The binder covered a mixed patch of helix, strand and loop on methylated-DNA--protein-cysteine methyltransferase, a DNA repair protein from Bacillota. Aromatic and aliphatic side chains shared this surface with charged groups and amides.

Target sequence: MINKKDNKDKVFYSIYDFPIGKIFIASTQRGVLALFLNHEKKFFSWLNQHFDKNNLYHLQEYNDYLADQLKEYFAGYRQSFEVNLDLRGTEFQKKVWRELQKIPYGKTVTYKELALKVGGANYARAVGGANNKNPISIIIPCHRVIGSDGSLIGYAPGLTIKARLLQLEQYGQTLFNLNFQSQK

Starting design, a 68-residue minibinder: MNELTEEELVRPDATYHQRRYKYLEKLLERVGGDERARINAKYKYHKKAYEGLRKLLKKLKEKKRRAQ

The predicted pose of the binder on its target:
């Protein structure tokens, strides 16, 4: 748990419009702190829970370098991100999130496979919880974790968005756009 | 306590990233292999972050001048 009193960092946040909806980004000097898809209230609640509101600044251009990379990602041209992360969470959460970063673009793993990487098969529920608390969507690719039967289960931004991100990574922008418009 | 301007909030971050990429540039002259690749990635990040913040500082300076 992050103590608000110990957190003197300036936090710069920005809001961007993308085809999948609004993307909310927050960064400190050390790197990307948060990336939330569509959930404005959850984004600001998360920031206010972890940081003094007097240290939160809305400076739109501060995160443009990441927004540019996201534009390339959604266009199907970028598979990895050139950023540093400012990971804030428990040691177990960070271990899970670092293992998530090892999942290649266009590939998936199961919750059980991820659990084995962080401590053993009996950690699957705890891993699912850590995956759901991922503060930096897309860049930490929690959307790449699926059920043992291939089903999409658990994704904080929503299962529709999870499916669309997987479609983009596996089939490119053209199929991603077609499935978005034909919605099933 | 007086409120800091946007320029005063951003300038220390720009300075930090500049110092970081210049240090890493020198370090890249002395390393190889996998370590060089890791350091180069950090170098590129800090350089891009600095360049972005430099553009922002220029806009903020122009905004302040026009407000006078």
């Amino acid at each position: 748990m992050i103590n608000k009193k110990d957190n003197k960092d300036k936090v710069f946040y920005s809001i961007y419009d993308f085809p999948i909806g609004k993307i909310f980004i927050a960064s400190t000097q050390r790197g990307v702190l948060a990336l939330f898809l569509n959930h404005e209230k959850k984004f600001f609640s998360w920031l206010n829970q972890h940081f003094d509101k007097n240290n939160l600044y809305h400076l739109q251009e501060y995160n443009d370098y990441l927004a540019d990379q996201l534009k390339e990602y959604f266009a199907g041209y970028r598979q990895s991100f050139e950023v540093n992360l400012d990971l804030r969470g428990t040691e177990f959460q960070k271990k899970v999130w670092r293992e998530l970063q090892k999942i290649p673009y266009g590939k998936t793993v199961t919750y059980k496979e991820l659990a084995l990487k962080v401590g053993g098969a009996n950690y699957a529920r705890a891993v699912g919880g850590a995956n759901n608390k991922n503060p930096i969507s897309i860049i930490i690719p929690c959307h790449r974790v699926i059920g043992s039967d291939g089903s999409l289960i658990g994704y904080a931004p929503g299962l529709t968005i999870k499916a669309r991100l997987l479609q983009l990574e596996q089939y490119g922008q053209t199929l991603f756009n077609l499935n978005f418009q034909s919605q099933k | 306590m007086n409120e800091l301007t946007e320029e005063e909030l951003v300038r220390p971050d720009a300075t930090y990233h500049q110092r970081r990429y210049k240090y890493l540039e020198k370090l890249l002259e002395r390393v190889g292999g996998d370590e060089r690749a890791r350091i180069n990635a950090k170098y590129k990040y800090h350089k891009k972050a600095y360049e972005g913040l430099r553009k922002l500082l220029k806009k903020l300076k122009e905004k302040k001048r026009r407000a006078q």

Every structure and binding outcome described here was computed, not measured.

At the outset, the binder's first helix set Leu9 against the target's Phe12 and Tyr57, with Asp13 and Tyr16 meeting its Gln29. The second helix lay across the target's Glu61, Tyr62 and Tyr65 and the strand from Glu82 to Asn84. In each round, a script made one or two changes to the working design, meaning the best design so far.

## Round 1: K59Y

Predicted engagement of the target stayed about the same with K59Y. The binder's Lys59, on the second helix, had formed a salt bridge with the target's Glu61, whereas tyrosine lay against that glutamate and hydrogen-bonded to it. Among several shifts elsewhere, the binder's Lys63 took up a salt bridge with Glu61, which may have compensated. The change was not kept.

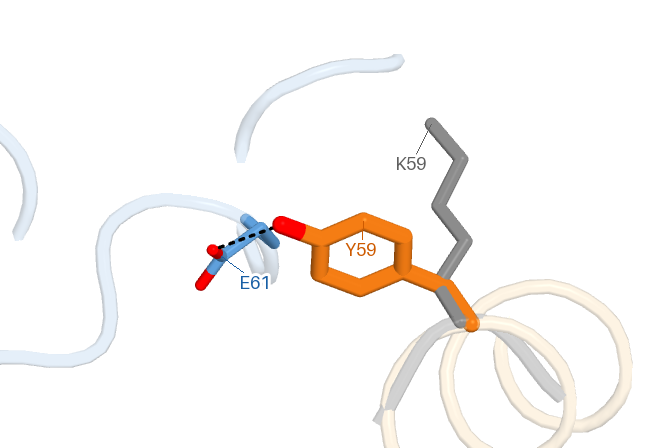
K59Y beside the target's Glu61, with the old binder laid onto the new pose, the old side chain in gray, the new one in orange and target residues in blue. Each close-up shows one of several predicted models, with close polar atoms joined by dashes; the discussion ignores those that don't recur across predictions.

## Round 2: D13E

D13E made the binder bind worse in the prediction. Asp13, on the first helix, had made a salt bridge to the target's Lys10 and hydrogen bonds to its Gln29 and Tyr62. The variant could not be placed reliably on the target. Glutamate keeps the charge but adds a carbon, which suggested that length mattered here. Asp13 stayed.

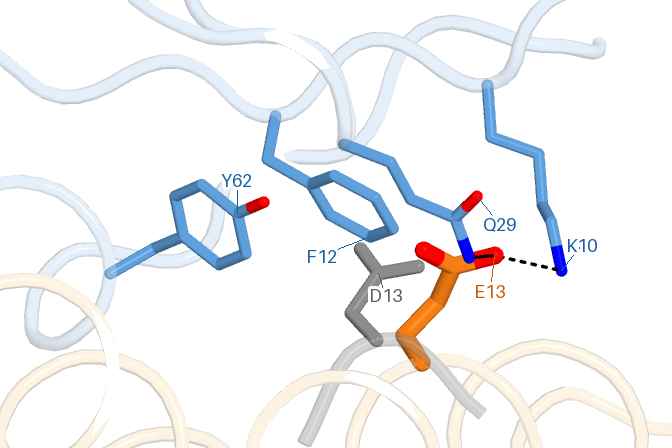
D13E with the target's Lys10, Phe12, Gln29 and Tyr62.

## Round 3: Y16F/K59S

Grafting Y16F/K59S onto the working design loosened its predicted grip. The binder's Tyr16 had rested on the target's Gln29, and phenylalanine removed its hydroxyl. Serine at position 59 removed the charge that had paired with the target's Glu61. With no dependable model of the complex, the two effects could not be separated, and both changes were dropped.

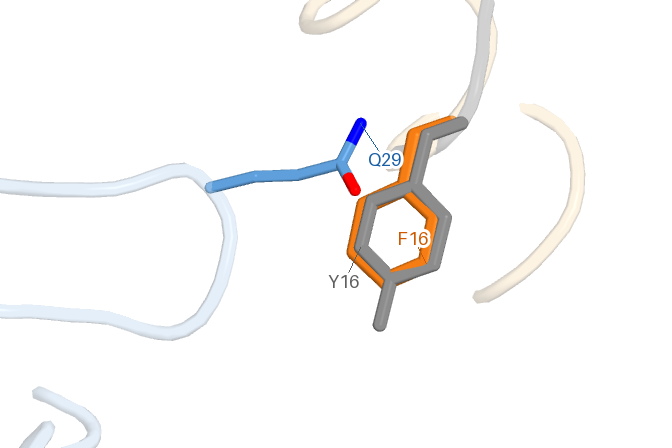
Y16F next to the target's Gln29.

## Round 4: D13A

The computed affinity with D13A trailed that of the working design. Alanine has no polar group to reproduce the aspartate's bonds to the target's Lys10, Gln29 and Tyr62, and the binder's placement became uncertain. Together with round 2, this suggested that position 13 needed a side chain both short and polar. The starting design remained in place.

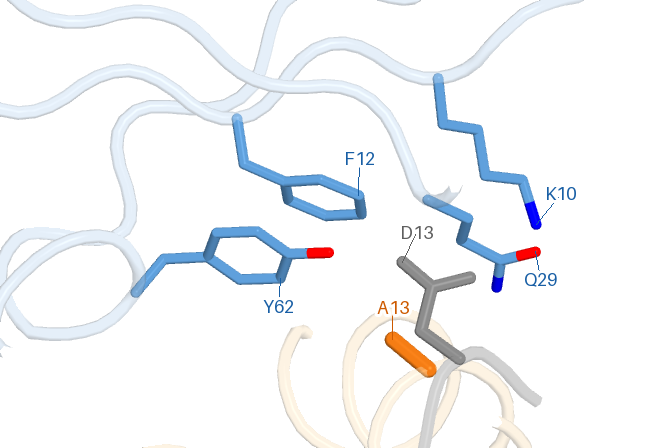
D13A among the target's Lys10, Phe12, Gln29 and Tyr62.

## Round 5: L9M/L53Y

Modelled engagement waned with L9M/L53Y. Both binder leucines had leaned on aromatic rings of the target, Leu9 on Phe12 and Tyr57, and Leu53 on Tyr62. Methionine is more flexible and tyrosine bulkier, so either might have disturbed the fit, but no trustworthy arrangement emerged to show how. Neither was retained.

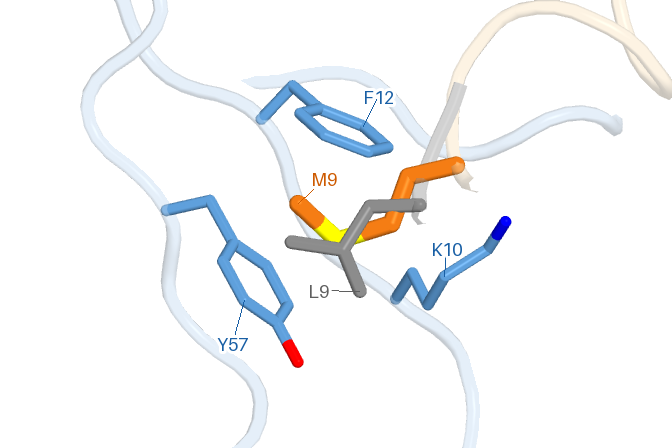
L9M with the target's Lys10, Phe12 and Tyr57.

## Round 6: D13T/Y45S

With D13T/Y45S, the binder was predicted to bind better. On its second helix, Tyr45 had spread across the target's Tyr65, Val83 and Asn84. The much smaller serine still touched Val83 and added a hydrogen bond to its backbone. The binder's Thr13 rested against the target's Gln29, without the aspartate's salt bridge or hydrogen bonds.

Elsewhere, the binder's His17 gained a hydrogen bond to the backbone of the target's Gln29, its Lys44 met the target's Glu82, and its Leu9 traded a backbone hydrogen bond to the target's Lys10 for simple contact. A smaller residue 45 may have let the helix settle against the strand, though neither change was tested alone. This became the working design.

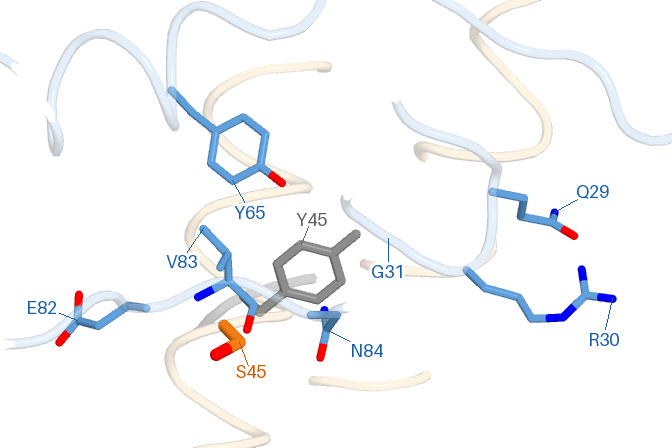
Y45S and the surrounding target residues, including Tyr65, Glu82, Val83 and Asn84.

## Round 7: L4V/L56I

Adding L4V/L56I greatly loosened the modelled grip. Leu4, in a binder loop, had only grazed the target's Lys10, while Leu56 on the second helix had sat against the target's Glu61 and Tyr62. That made isoleucine, which branches closer to the backbone, the likelier culprit, but the paired changes and an unreliable pose left the question open. Both were discarded.

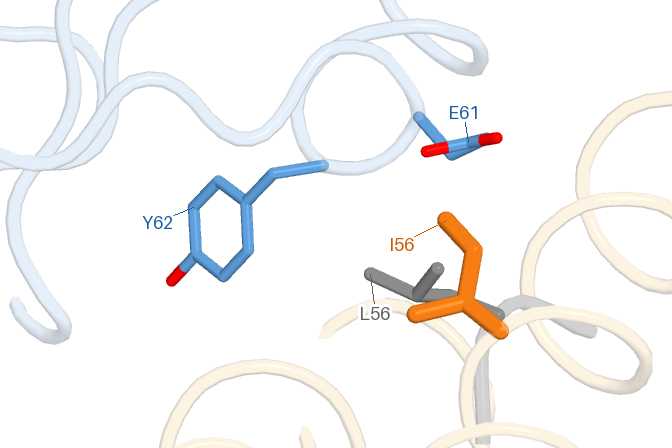
L56I beside the target's Glu61 and Tyr62.

## Round 8: T13Y/L56K

The affinity expected from T13Y/L56K fell far behind that of the working design. A large ring replaced the compact threonine beside the target's Gln29, and a charged chain replaced the leucine on its Glu61 and Tyr62. Lysine could in principle have paired with Glu61, but no convincing complex formed. Crowding and lost hydrophobic contact were both plausible causes, and the pair was set aside.

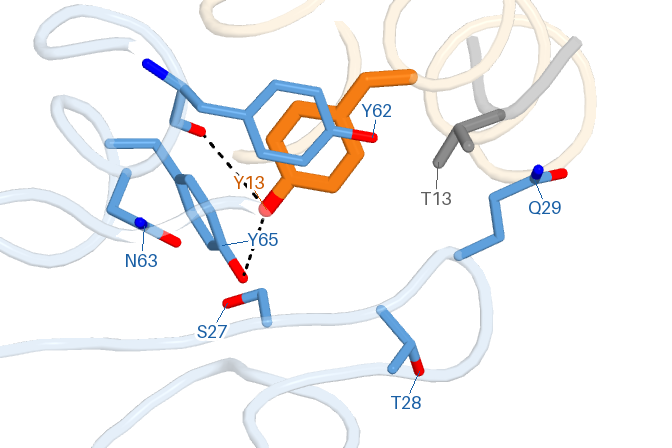
T13Y with nearby target residues, including Gln29, Tyr62 and Tyr65.

## Round 9: K48H

Predicted engagement intensified with K48H. In the working design, Lys48 on the second helix had simply lain against the target's Glu82. Histidine kept that contact and added a hydrogen bond, while the binder's Lys44, one turn away, gained a salt bridge to the same glutamate. The compact ring probably let the two side chains share the carboxylate more effectively. This single change earned the credit and was carried forward.

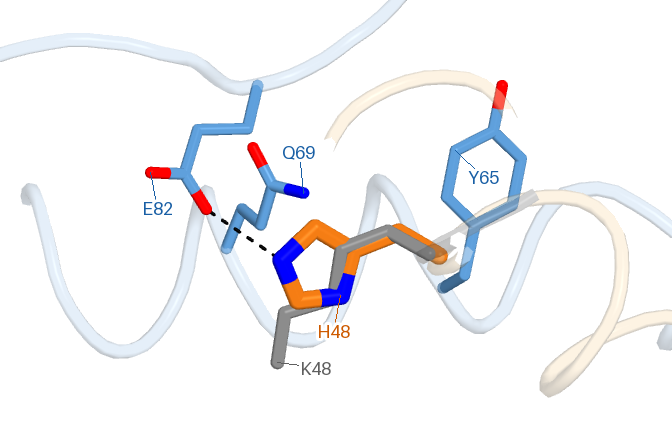
K48H with the target's Tyr65, Gln69 and Glu82.

## Round 10: T13K/L56F

T13K/L56F made computed binding far worse. Lysine put a long, positive side chain where threonine had touched the target's Gln29. Phenylalanine kept position 56 hydrophobic but was broader and stiffer than the leucine on the target's Glu61 and Tyr62. Either could have been a poor fit, and the variant's position on the target was unresolved. The working design stood.

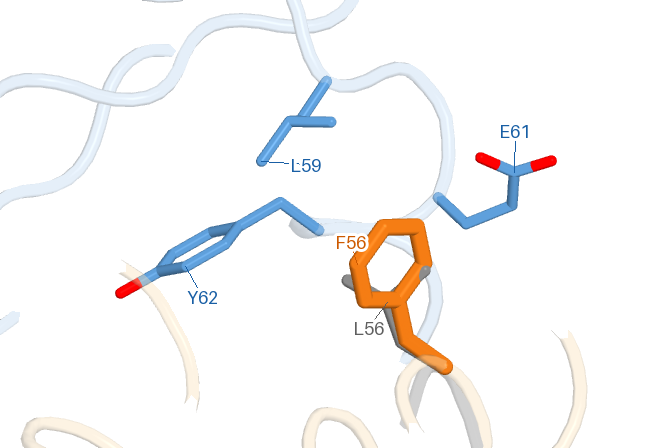
L56F near the target's Leu59, Glu61 and Tyr62, with the variant laid onto the earlier design's pose.

## Round 11: L9I/S45N

Grafting on L9I/S45N sharply weakened the predicted grip. The binder's Ile9 touched the target's Lys10, Phe12 and Tyr57, just as leucine had. Its Asn45 kept the serine's interactions with the target's Val83, reached Glu82 and Asn84 as well, and hydrogen-bonded to Asn84. These contacts did not explain the loss, a reminder that a busier interface need not be a better one. Neither change was kept.

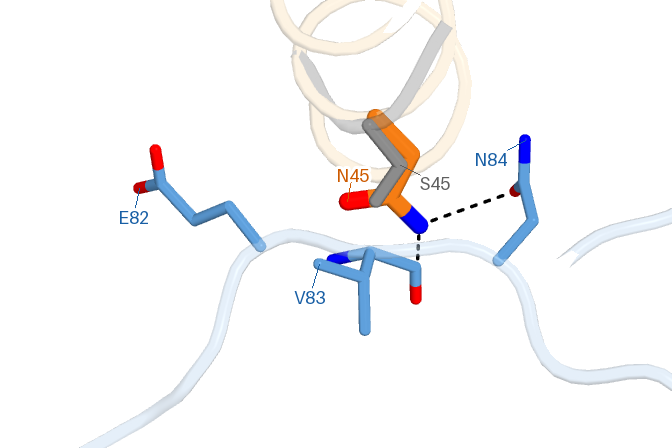
S45N against the target's Glu82, Val83 and Asn84.

## Round 12: K44R/L56V

The modelled affinity of K44R/L56V trailed that of the working design. Arginine at binder position 44 preserved the lysine's contact and salt bridge with the target's Glu82. Valine at 56 still met the target's Glu61 but no longer reached its Tyr62. Losing that aromatic contact seemed the more likely cause, although the arginine could not be cleared. Both changes were dropped.

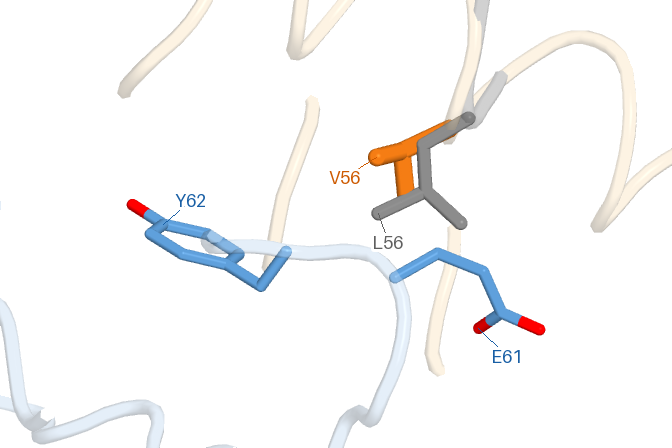
L56V with the target's Glu61 and Tyr62.

## Round 13: K44H

With K44H, computed engagement persisted essentially unchanged. Histidine stayed in contact with the target's Glu82 but gave up the salt bridge made by the binder's Lys44. That charge pair therefore appeared dispensable, at least with His48 present on the binder. The working design kept its lysine.

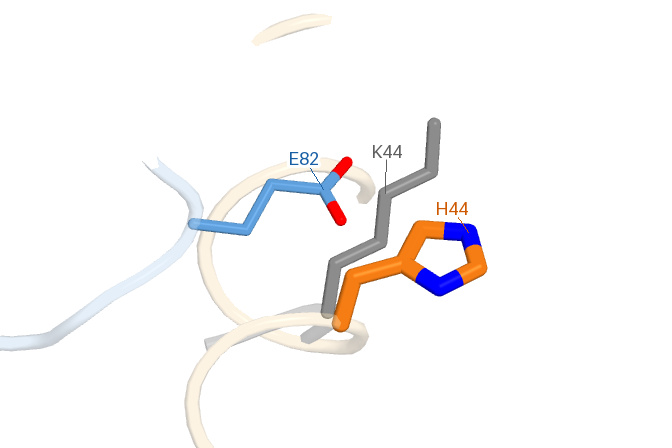
K44H beside the target's Glu82.

## Round 14: L9Y/T13K

The binder was predicted to bind far worse with L9Y/T13K. Both changes enlarged side chains on the first helix, where Leu9 had nestled against the target's Lys10, Phe12 and Tyr57, and Thr13 against its Gln29. No reliable bound structure resulted. Lys13 had now appeared in two large setbacks, though each time with a partner that could have been responsible. The pair was rejected.

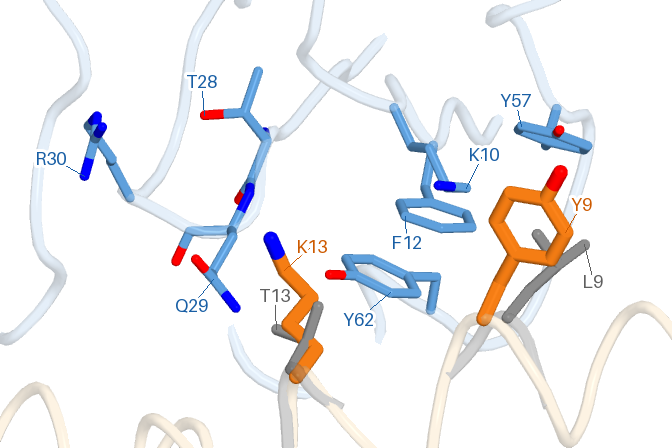
L9Y/T13K laid onto the earlier design's pose, with target residues including Lys10, Phe12, Gln29, Tyr57 and Tyr62.

## Round 15: T13S/S45A

Bringing T13S/S45A into the working design improved its predicted grip. Where threonine had rested on the target's Gln29, Ser13 touched the target's Tyr62 and hydrogen-bonded to it, while the binder's Val10 lost contact with that ring. The binder's Ala45 remained against the target's Val83 without the serine's bond to the backbone.

The new hydrogen bond may have helped, as may alanine's preference for helices and its nonpolar match to valine. The contributions could not be separated, and both changes were carried forward.

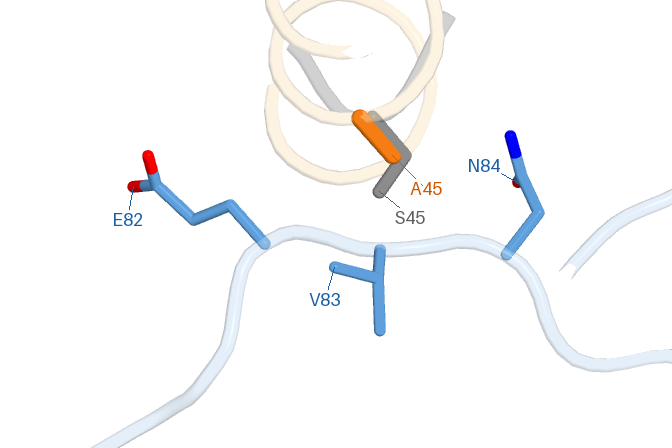
S45A facing the target's Glu82, Val83 and Asn84.

## Round 16: L9Y/A45S

The predicted affinity of L9Y/A45S lagged far behind that of the working design. The binder's Tyr9 kept the leucine's contacts with the target's Lys10, Phe12 and Tyr57 and added a hydrogen bond to Tyr57. Its Ser45 regained the bond to the target's Val83 backbone and touched Glu82, and its Pro12 gained a backbone hydrogen bond to the target's Gln29.

Nothing in these contacts accounted for the drop. Serine had served in earlier working designs, so suspicion fell mainly on the bulky tyrosine, without proof. Neither change was adopted.

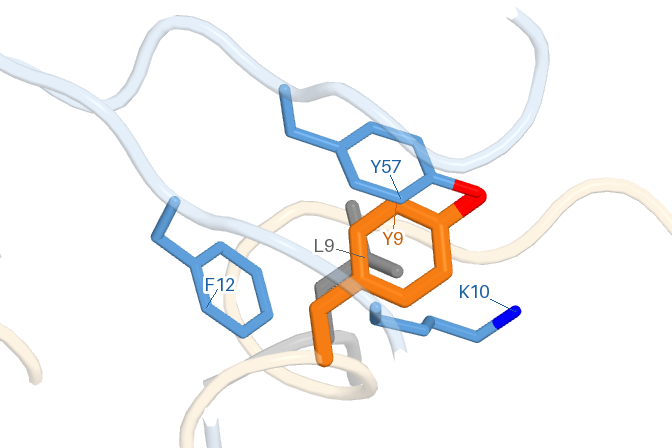
L9Y with the target's Lys10, Phe12 and Tyr57.

## The resulting design

The best design came from round 15 and differed from the start by D13S/Y45A/K48H. It was predicted to bind far better than the starting design, with a confidently modelled interface.

Final sequence: MNELTEEELVRPSATYHQRRYKYLEKLLERVGGDERARINAKYKAHKHAYEGLRKLLKKLKEKKRRAQ

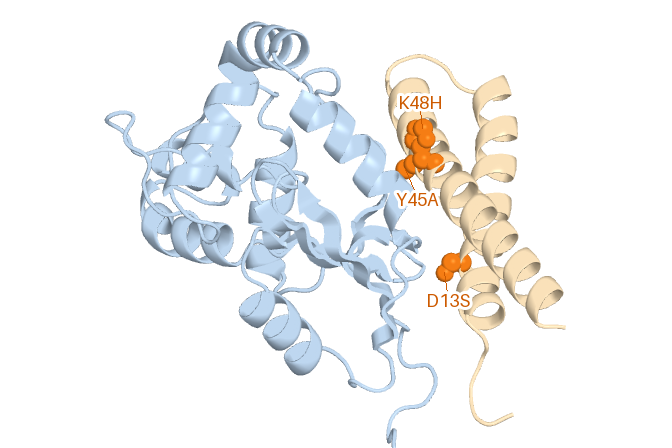
The whole final complex, with the target in pale blue, the binder in pale orange and the side chains that differ from the start as orange spheres.

## What this target wanted

The predictions favored leucines against the target's aromatic rings: binder position 9 on Phe12 and Tyr57, and positions 53 and 56 on Tyr62. Every variant that replaced one of them fared worse, although each also carried a second change.

They also favored a short, polar side chain at binder position 13, with serine bonding to the target's Tyr62 in the best design, and a small residue such as alanine at 45, facing the target's Val83. Histidine at 48, hydrogen-bonded to the target's Glu82, was the only gain traced to a single change. The binder's Tyr16 and His17 at the target's Gln29, His46 at its Asn84, Ala49 at its Tyr65 and Glu6 at its Leu59 filled out the interface. Positions 44 and 59 were more forgiving, each tolerating a ring that kept contact with its partner glutamate.

The predictions argued against long or bulky side chains at 13, against stripping that position of its polar group, and against reshaping the interface leucines, even when the replacement offered an extra hydrogen bond.